# Fitting a minibinder to the methionine-rich face of a DUF3617 protein

The surface this binder covers is a broad hydrophobic patch, rich in methionine and bordered by glutamates and other polar side chains. It belongs to a DUF3617 domain-containing protein from Aurantiacibacter luteus. The 92-residue minibinder lays a helix across the patch, while its strands and arginine-rich tail meet the rim.

Target sequence: MRPQAGQYRVTTELLEFSMPGAPAGAADMIRQQMAENQGSEYCLTQAEVDEGYEEMARRSQEAGENCSFRRFDANGGNIDAEMVCATPGQGEMTVTMTGRGTPTSSVMETRLTGSLPGMGEMAMRARATHERIGDC

Starting binder: MARADESRLRVVERKDDDGRDVVVLRRRDANGNESELASLPATAPNRAFLMFMMYALLPVLLSNPYEGVRLRIYEDDDGQLVADLTYRRRRR

A model of the two together, with the target as the first chain:
């Protein structure tokens, strides 16, 4: 089901962070960057609704020069995607994105996993919630 | 030339005032103001953490009302990895 056009508010939450050998306060640094983007509002226009998920897919594919989607499914307003990113001379990072919602509210959960040579497994999981708060 | 409303997070290595190697996270906000958000000894775990942080922020920014979200990772002239994450706030 497509989202309804209107004014939306976004909230973002760090759900999981794990990294062997991370510096003290590592999760708080990530939370601080998320907090700087917290509570943002935007207008979702009818034109954007009519485009569907094509624009989102395009923006996501252009966002990382060393990243590509292994899959991207956008069915009935749900998103299930997997993106793989390679760092020069390093291992691979895998991002999964799972989006669910109604015409006025959605949740996107993202998970990043990977390892670097000589390091253990690293993981992060976050949630972004979009809620319609009115007309633009 | 940088866009007037573009923000940038950058991970680079440099020497501090004592000549020690550090890996740093720098931010240039939409107004062009620059600040250093973190400065850590340039050890393998600290490099890995700041690089991982840049990868972790990519999907977060993509899930938020931003435009022009782009992550670039490359080697500088000294062979050290640099990460640039740029984005703009979506206009209301």
């Amino acid at each position: 089901m497509r989202p309804q056009a209107g004014q939306y508010r976004v909230t973002t939450e760090l759900l999981e962070f794990s990294m062997p050998g991370a510096p003290a306060g590592a999760a708080d640094m990530i939370r601080q960057q998320m907090a700087e983007n917290q509570g943002s509002e935007y207008c979702l226009t009818q034109a954007e609704v009519d485009e569907g998920y094509e624009e989102m897919a395009r923006r996501s594919q252009e966002a990382g020069e060393n990243c590509s989607f292994r899959r991207f499914d956008a069915n009935g307003g749900n998103i299930d995607a997997e993106m793989v990113c390679a760092t020069p001379g390093q291992g691979e990072m895998t991002v999964t994105m799972t989006g669910r919602g109604t015409p006025t509210s959605s949740v996107m959960e993202t998970r990043l996993t990977g390892s670097l040579p000589g390091m253990g497994e690293m993981a992060m999981r976050a949630r972004a919630t979009h809620e319609r708060i009115g007309d633009c | 030339m940088a866009r007037a409303d573009e923000s940038r997070l950058r991970v680079v290595e440099r020497k501090d005032d004592d000549g020690r190697d550090v890996v740093v996270l720098r931010r240039r906000d939409a107004n062009g103001n620059e600040s250093e958000l973190a400065s850590l000894p340039a050890t393998a775990p600290n490099r890995a953490f700041l690089m991982f942080m840049m990868y972790a922020l990519l999907p977060v920014l993509l899930s938020n009302p931003y435009e022009g979200v782009r992550l670039r990772i490359y080697e500088d002239d000294d062979g050290q990895l640099v990460a640039d994450l740029t984005y703009r706030r979506r206009r209301r």

The structures and outcomes here all come from a structure prediction model, so they are plausible estimates rather than measurements. Every edit is to the binder, and each variant builds on the best design so far.

## The helix and its flanks

The variant with M53Y and Y66M ranks better and becomes the best design so far. Y53 keeps methionine's packing against target M29 and I30 and adds a hydrogen bond to target Q33, a natural job for a ring with a polar tip. M66 still rests on target N37 but loses the hydrogen bond to it. Elsewhere, binder R70 gains a salt bridge to target E65. Either edit could be responsible for the gain.

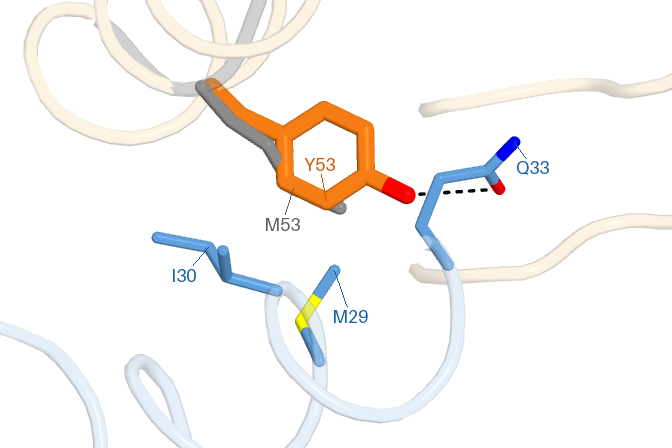
M53Y beside target M29, I30 and Q33, with the old side chain in gray, the new one in orange and target residues in blue. Throughout, dashed lines are the polar contacts of just the one model drawn; the description keeps to bonds found in a majority of the models.

Computed binding drops sharply with P45R, L58D and S63T. The original residues touch target M119, A63 and M108, respectively, but the variant cannot be placed reliably. Putting charges against nonpolar surface is a plausible cause.

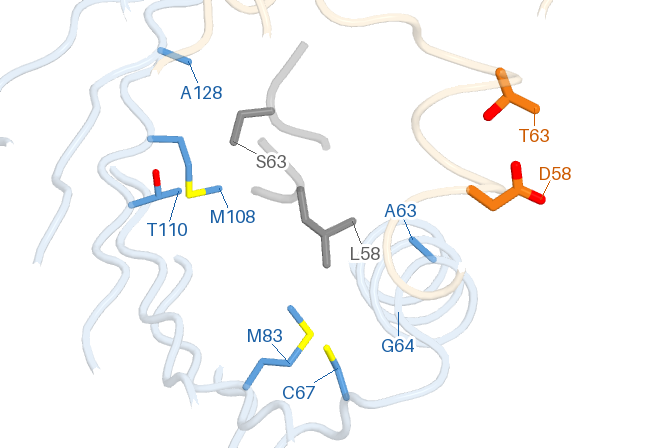
S63T and L58D overlaid on the earlier pose, near target A63, M83 and M108.

L40W with R72K is predicted to be harmless. The tryptophan reaches target M29 as well as P23, while the lysine stays against target E65 without arginine's salt bridge. The effects may cancel or both be small. Like all ties here, this one is not carried forward.

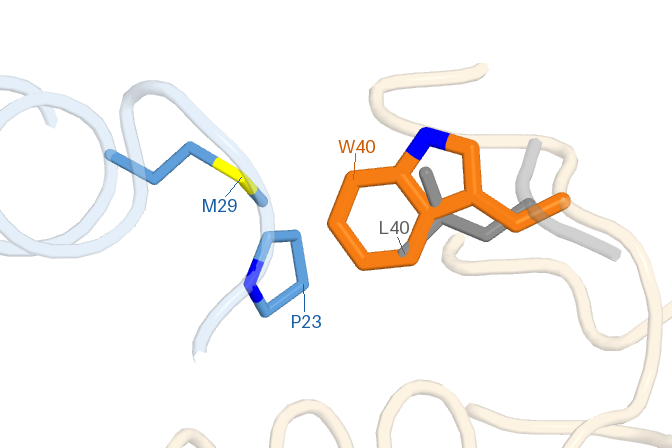
L40W next to target P23 and M29.

Together, I73L, E75W and R90I rank far worse, leaving no dependable pose to inspect. Beforehand, binder I73 makes a backbone hydrogen bond to target N66, and binder E75 has no steady partner. Binder R90 seems to have the most to lose: it lies on target Y42, bonds to the backbone of target C43 and pairs with target E48. Isoleucine's side chain can make neither polar link.

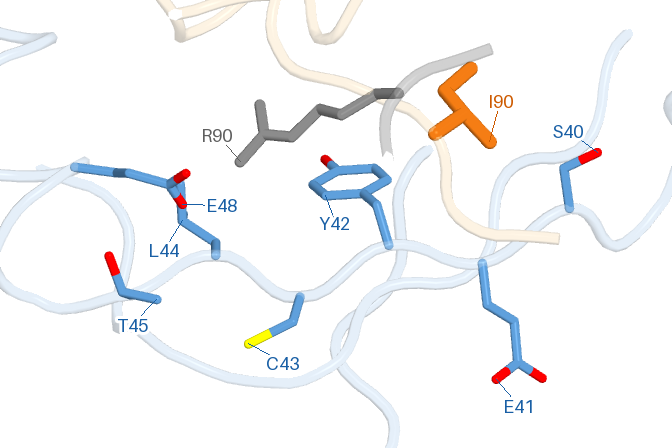
R90I among target Y42, C43 and E48.

## The hydrophobic patch

A variant carrying L9I, L62F and L81Q is expected to be a much weaker binder. Position 62 leaves target S60 and A63 for Q61, M83 and M97. Binder Q81 trades packing for hydrogen bonds around target Q90, and position 9 contributes little either way. Farther along the helix, binder F52 loses target A123 and M124, suggesting that the bulky new ring disturbs how the helix sits.

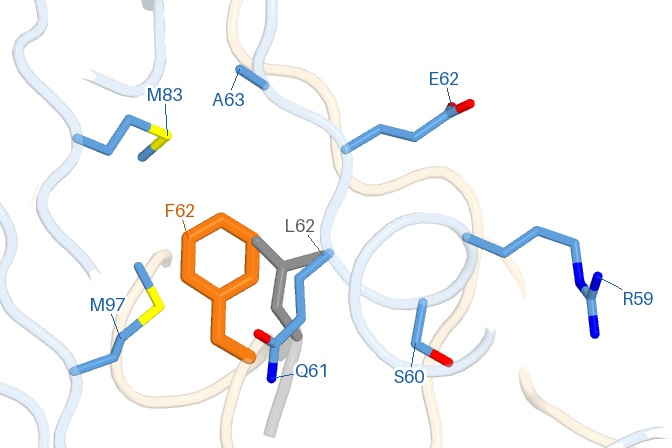
L62F with target S60, Q61, A63, M83 and M97.

P45A and G68N leave computed binding about where it was. Alanine covers target M119 as proline did, and position 68 has no lasting contact before or after. The proline ring appears dispensable.

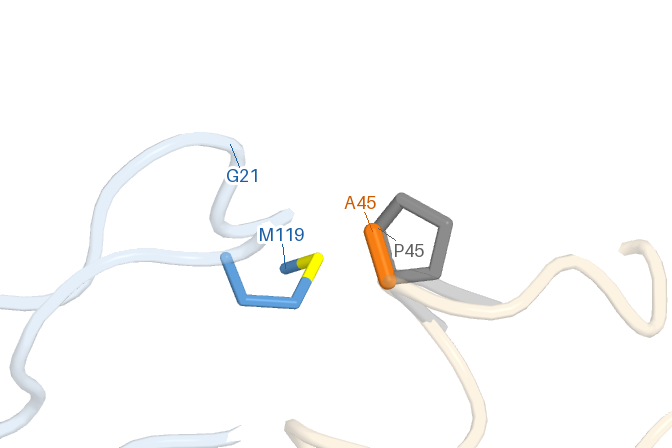
P45A beside target G21 and M119.

The combination of L9Y, R27Q and L62M is predicted to be harmful. Y9 gains a hydrogen bond to target Q33, but neutral Q27 gives up the salt bridge to target E36. M62 moves from target S60 and A63 to M83 and M97, much as phenylalanine did, and binder Y55 loses its hydrogen bond to target T87. Both the lost charge and the shifted packing are suspects.

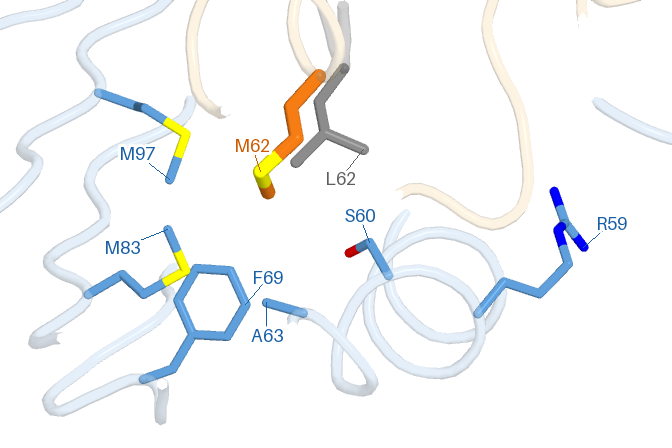
L62M amid target S60, A63, M83 and M97.

With F52I, P65D and R92W, the design ranks far worse. Binder F52 sits deep among target F17, M93, L112 and M122 through M124. Isoleucine finds target M19 and L116 but loses much of that pocket, including F17, L112 and M124. Meanwhile D65 retains only target Y42, and W92 forfeits a salt bridge to target E41.

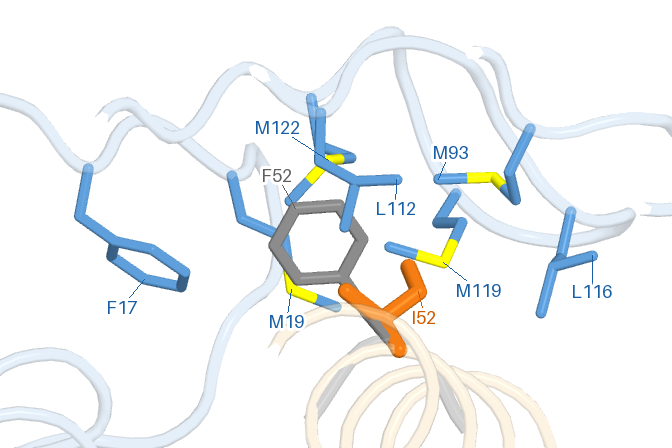
F52I surrounded by target F17, M19, M93, L112, L116 and M122.

F52L and R92M send computed binding steeply down. Leucine also misses target F17, L112 and M124, which suggests that this pocket needs the reach and flat shape of a ring. However, M92 touches target E41 without pairing with its charge, so the lost salt bridge again clouds the comparison.

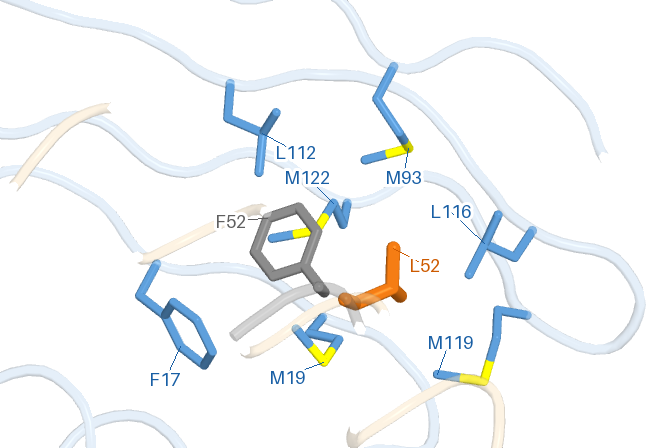
F52L with target F17, M19, M93, L112, L116 and M122.

## The tail and the sides of the helix

A38G, P45L and R92Y make a variant that ranks worse. Glycine drops a contact with target M29, leucine adds one with target G21, and tyrosine keeps only the packing on target E41. Losing that salt bridge comes with a smaller decline here, hinting that replacing binder F52 contributed to the larger ones.

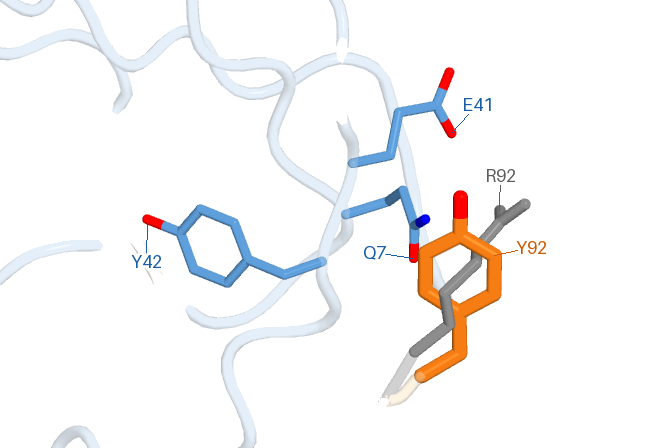
R92Y near target Q7, E41 and Y42.

The edits L57M, S63T and R89P are predicted to be very harmful. The whole binder shifts: M57 stays on target Q33, but T63 leaves target M108 and H130 for Y42. Proline removes arginine's hydrogen bonds to target S40 and the E36 backbone. It also restricts the tail's shape, which could help explain the movement.

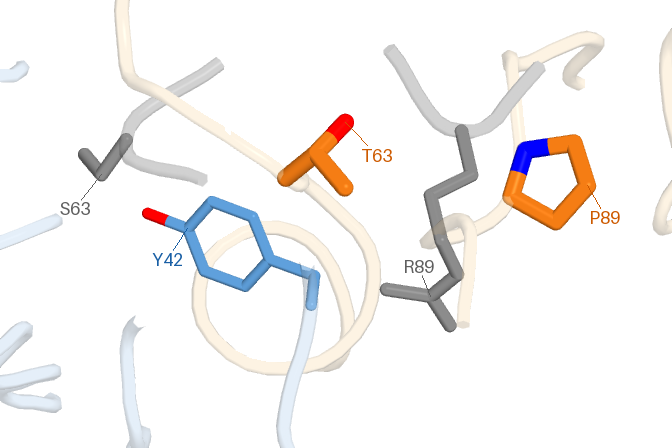
S63T and R89P with target Y42, the old binder overlaid on the new pose.

Computed binding goes up with R27K, L58F and P59A, and all three are kept. Where leucine touched only target A63, F58 also covers target G64, C67 and M83, apparently using spare nonpolar surface. Its smaller neighbor A59 holds target V95 but releases T110. K27 preserves the salt bridge to target E36 and adds a hydrogen bond to target Q33, so the credit may be shared.

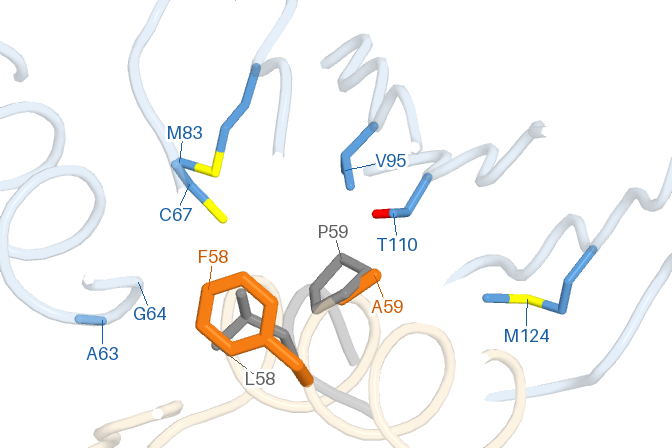
L58F and P59A against target A63, G64, C67, M83 and V95.

I73V plus R89K ranks about the same. Valine exchanges a backbone hydrogen bond to target N66 for packing on target N66 and P88. Lysine still bonds to the backbone of target E36 but loses target S40, a link that seems expendable.

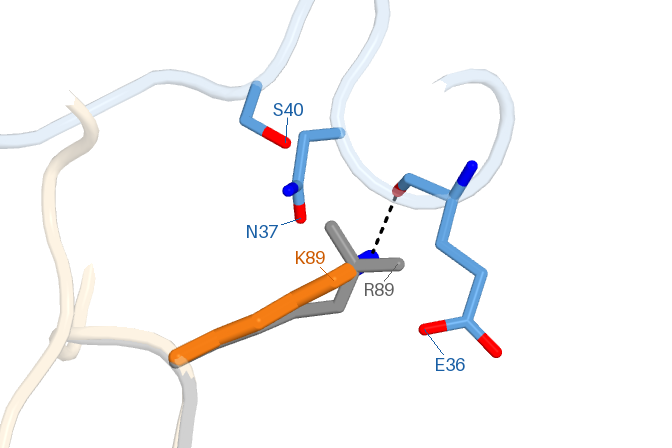
R89K alongside target E36, N37 and S40.

The variant with L57I, N64S and E75L is expected to be a stronger binder and becomes the best design so far. I57 reaches target I30 as well as Q33, and L75 settles on target P88, which glutamate only grazed. S64 loses a hydrogen bond to target T12, while binder Y87 gains bonds to target Q33 and E36. Better nonpolar packing may be part of the benefit, though no edit is tested alone.

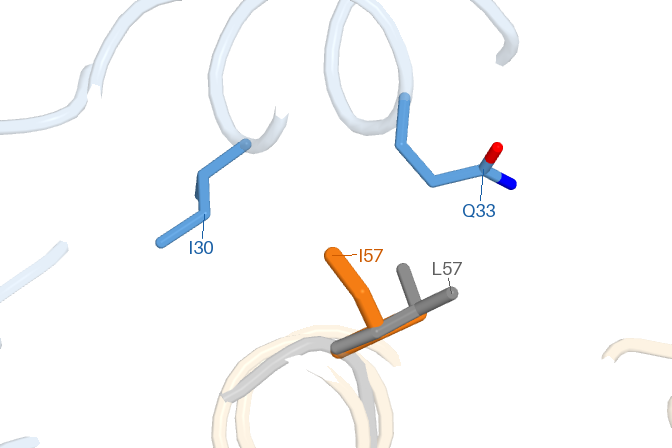
L57I beside target I30 and Q33.

## The polar rim and nearby helix positions

D5G, S63T and R72K are predicted to be harmless. Position 5 has no stable target contact, and K72 again touches target E65 without a salt bridge. T63 keeps serine's packing on target M108 and its backbone hydrogen bond to target H130. That points toward the companion edits in the earlier S63T variants, although the surrounding design has since changed.

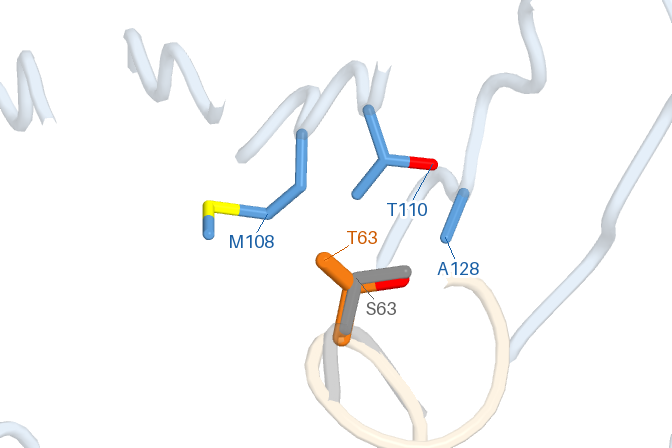
S63T near target M108, T110 and A128.

Computed binding holds steady with R72K and R89K. The salt bridge from position 72 to target E65 disappears, and K89 only brushes target E36 and N37, where arginine made hydrogen bonds. Such rim interactions may be worth little because water competes for them.

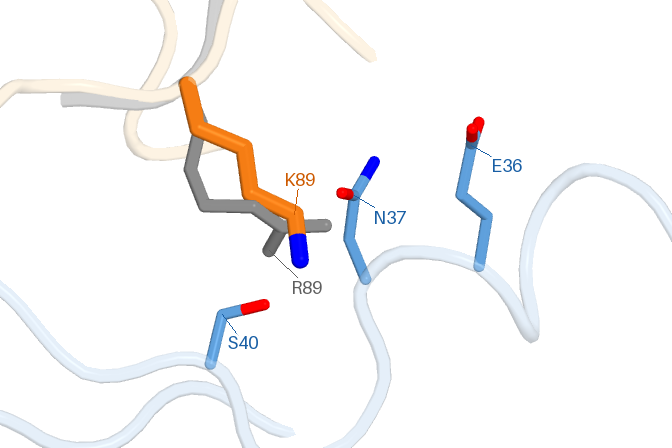
R89K with target E36, N37 and S40.

N31D, Y53F and P65G leave the ranking essentially unchanged. F53 covers target M29, I30 and Q33 just as tyrosine does, so the hydroxyl looks optional at this stage. G65 gives up packing on target V10 and Y42 with no evident net cost, and position 31 has no regular target partner.

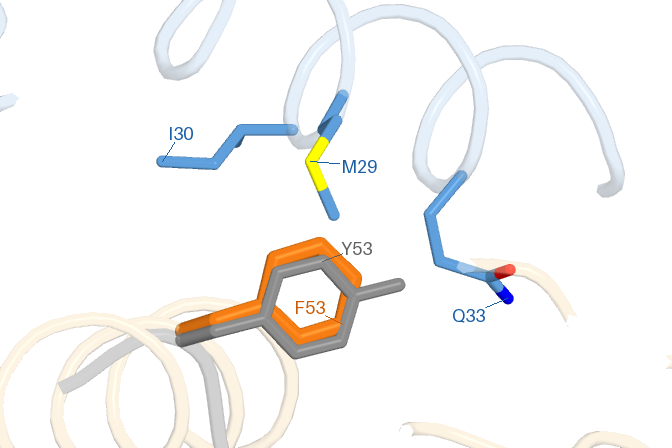
Y53F against target M29, I30 and Q33.

With N46H, Y53D and A59L, a weaker binder is expected. H46 rests more fully on target P23, and L59 adds target T110, L112 and M124. D53, however, loses target I30 and Q33 and puts a charge beside target M29. That mismatch may outweigh the new packing, or leucine may crowd the helix.

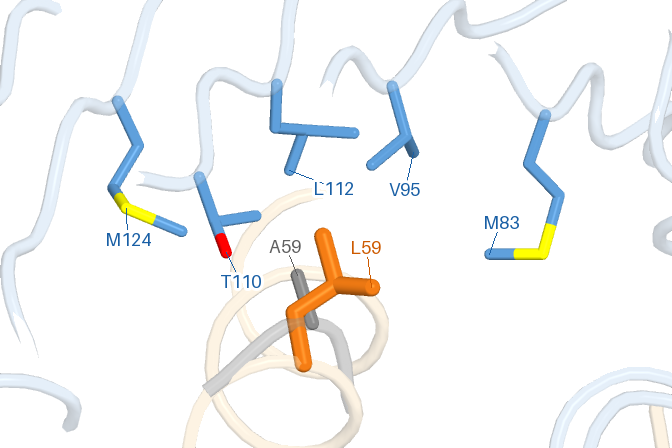
A59L among target V95, T110, L112 and M124.

L40P, Y55H and L75F rank about level with the best design so far. Histidine retains tyrosine's packing on target C85, M93 and L112, and hydrogen-bonds to target N66 instead of T87. F75 stays on target P88, while P40 loses only a glancing contact. The main packing roles survive, which may explain the tie.

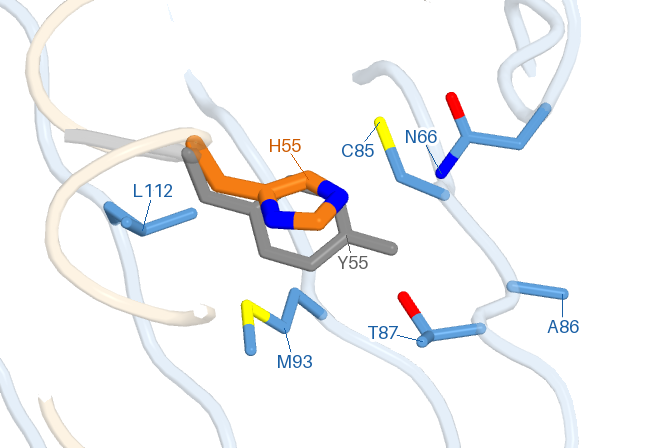
Y55H with target N66, C85, T87, M93 and L112.

## The whole interface

The best design overall carries R27K, M53Y, L57I, L58F, P59A, N64S, Y66M and E75L. It ranks far better than the start, and its interface is predicted with confidence.

Final binder: MARADESRLRVVERKDDDGRDVVVLRKRDANGNESELASLPATAPNRAFLMFYMYAIFAVLLSSPMEGVRLRIYLDDDGQLVADLTYRRRRR

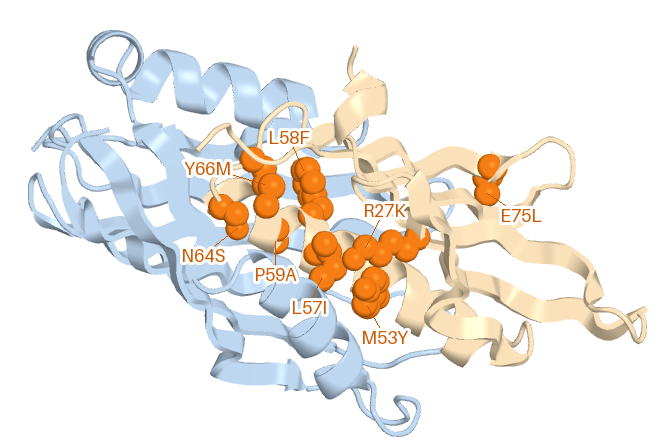
The final complex, with the target in pale blue, the binder in pale orange and side chains that differ from the start as orange spheres.

The predictions favor a binder helix that spreads aromatic rings across the target's hydrophobic patch. Binder F52 fills the central pocket, flanked by F49 and a ring at 53, either tyrosine or phenylalanine. Position 55 accepts tyrosine or histidine, both rings that can hydrogen-bond. Phenylalanine at 58 beside a small residue at 59, isoleucine at 57 and a hydrophobic side chain at 75 all belong to favored combinations.

At the rim, the better-ranked designs keep positive charges at binder positions 27 and 90, facing target E36 and E48, while lysine can replace arginine at 72 and 89. Because the edits came in groups, the warnings are inferences: avoid aliphatic replacements for F52, aspartate at 53 or 58, phenylalanine or methionine in place of L62, proline at 89, and uncharged residues at 27, 90 or 92.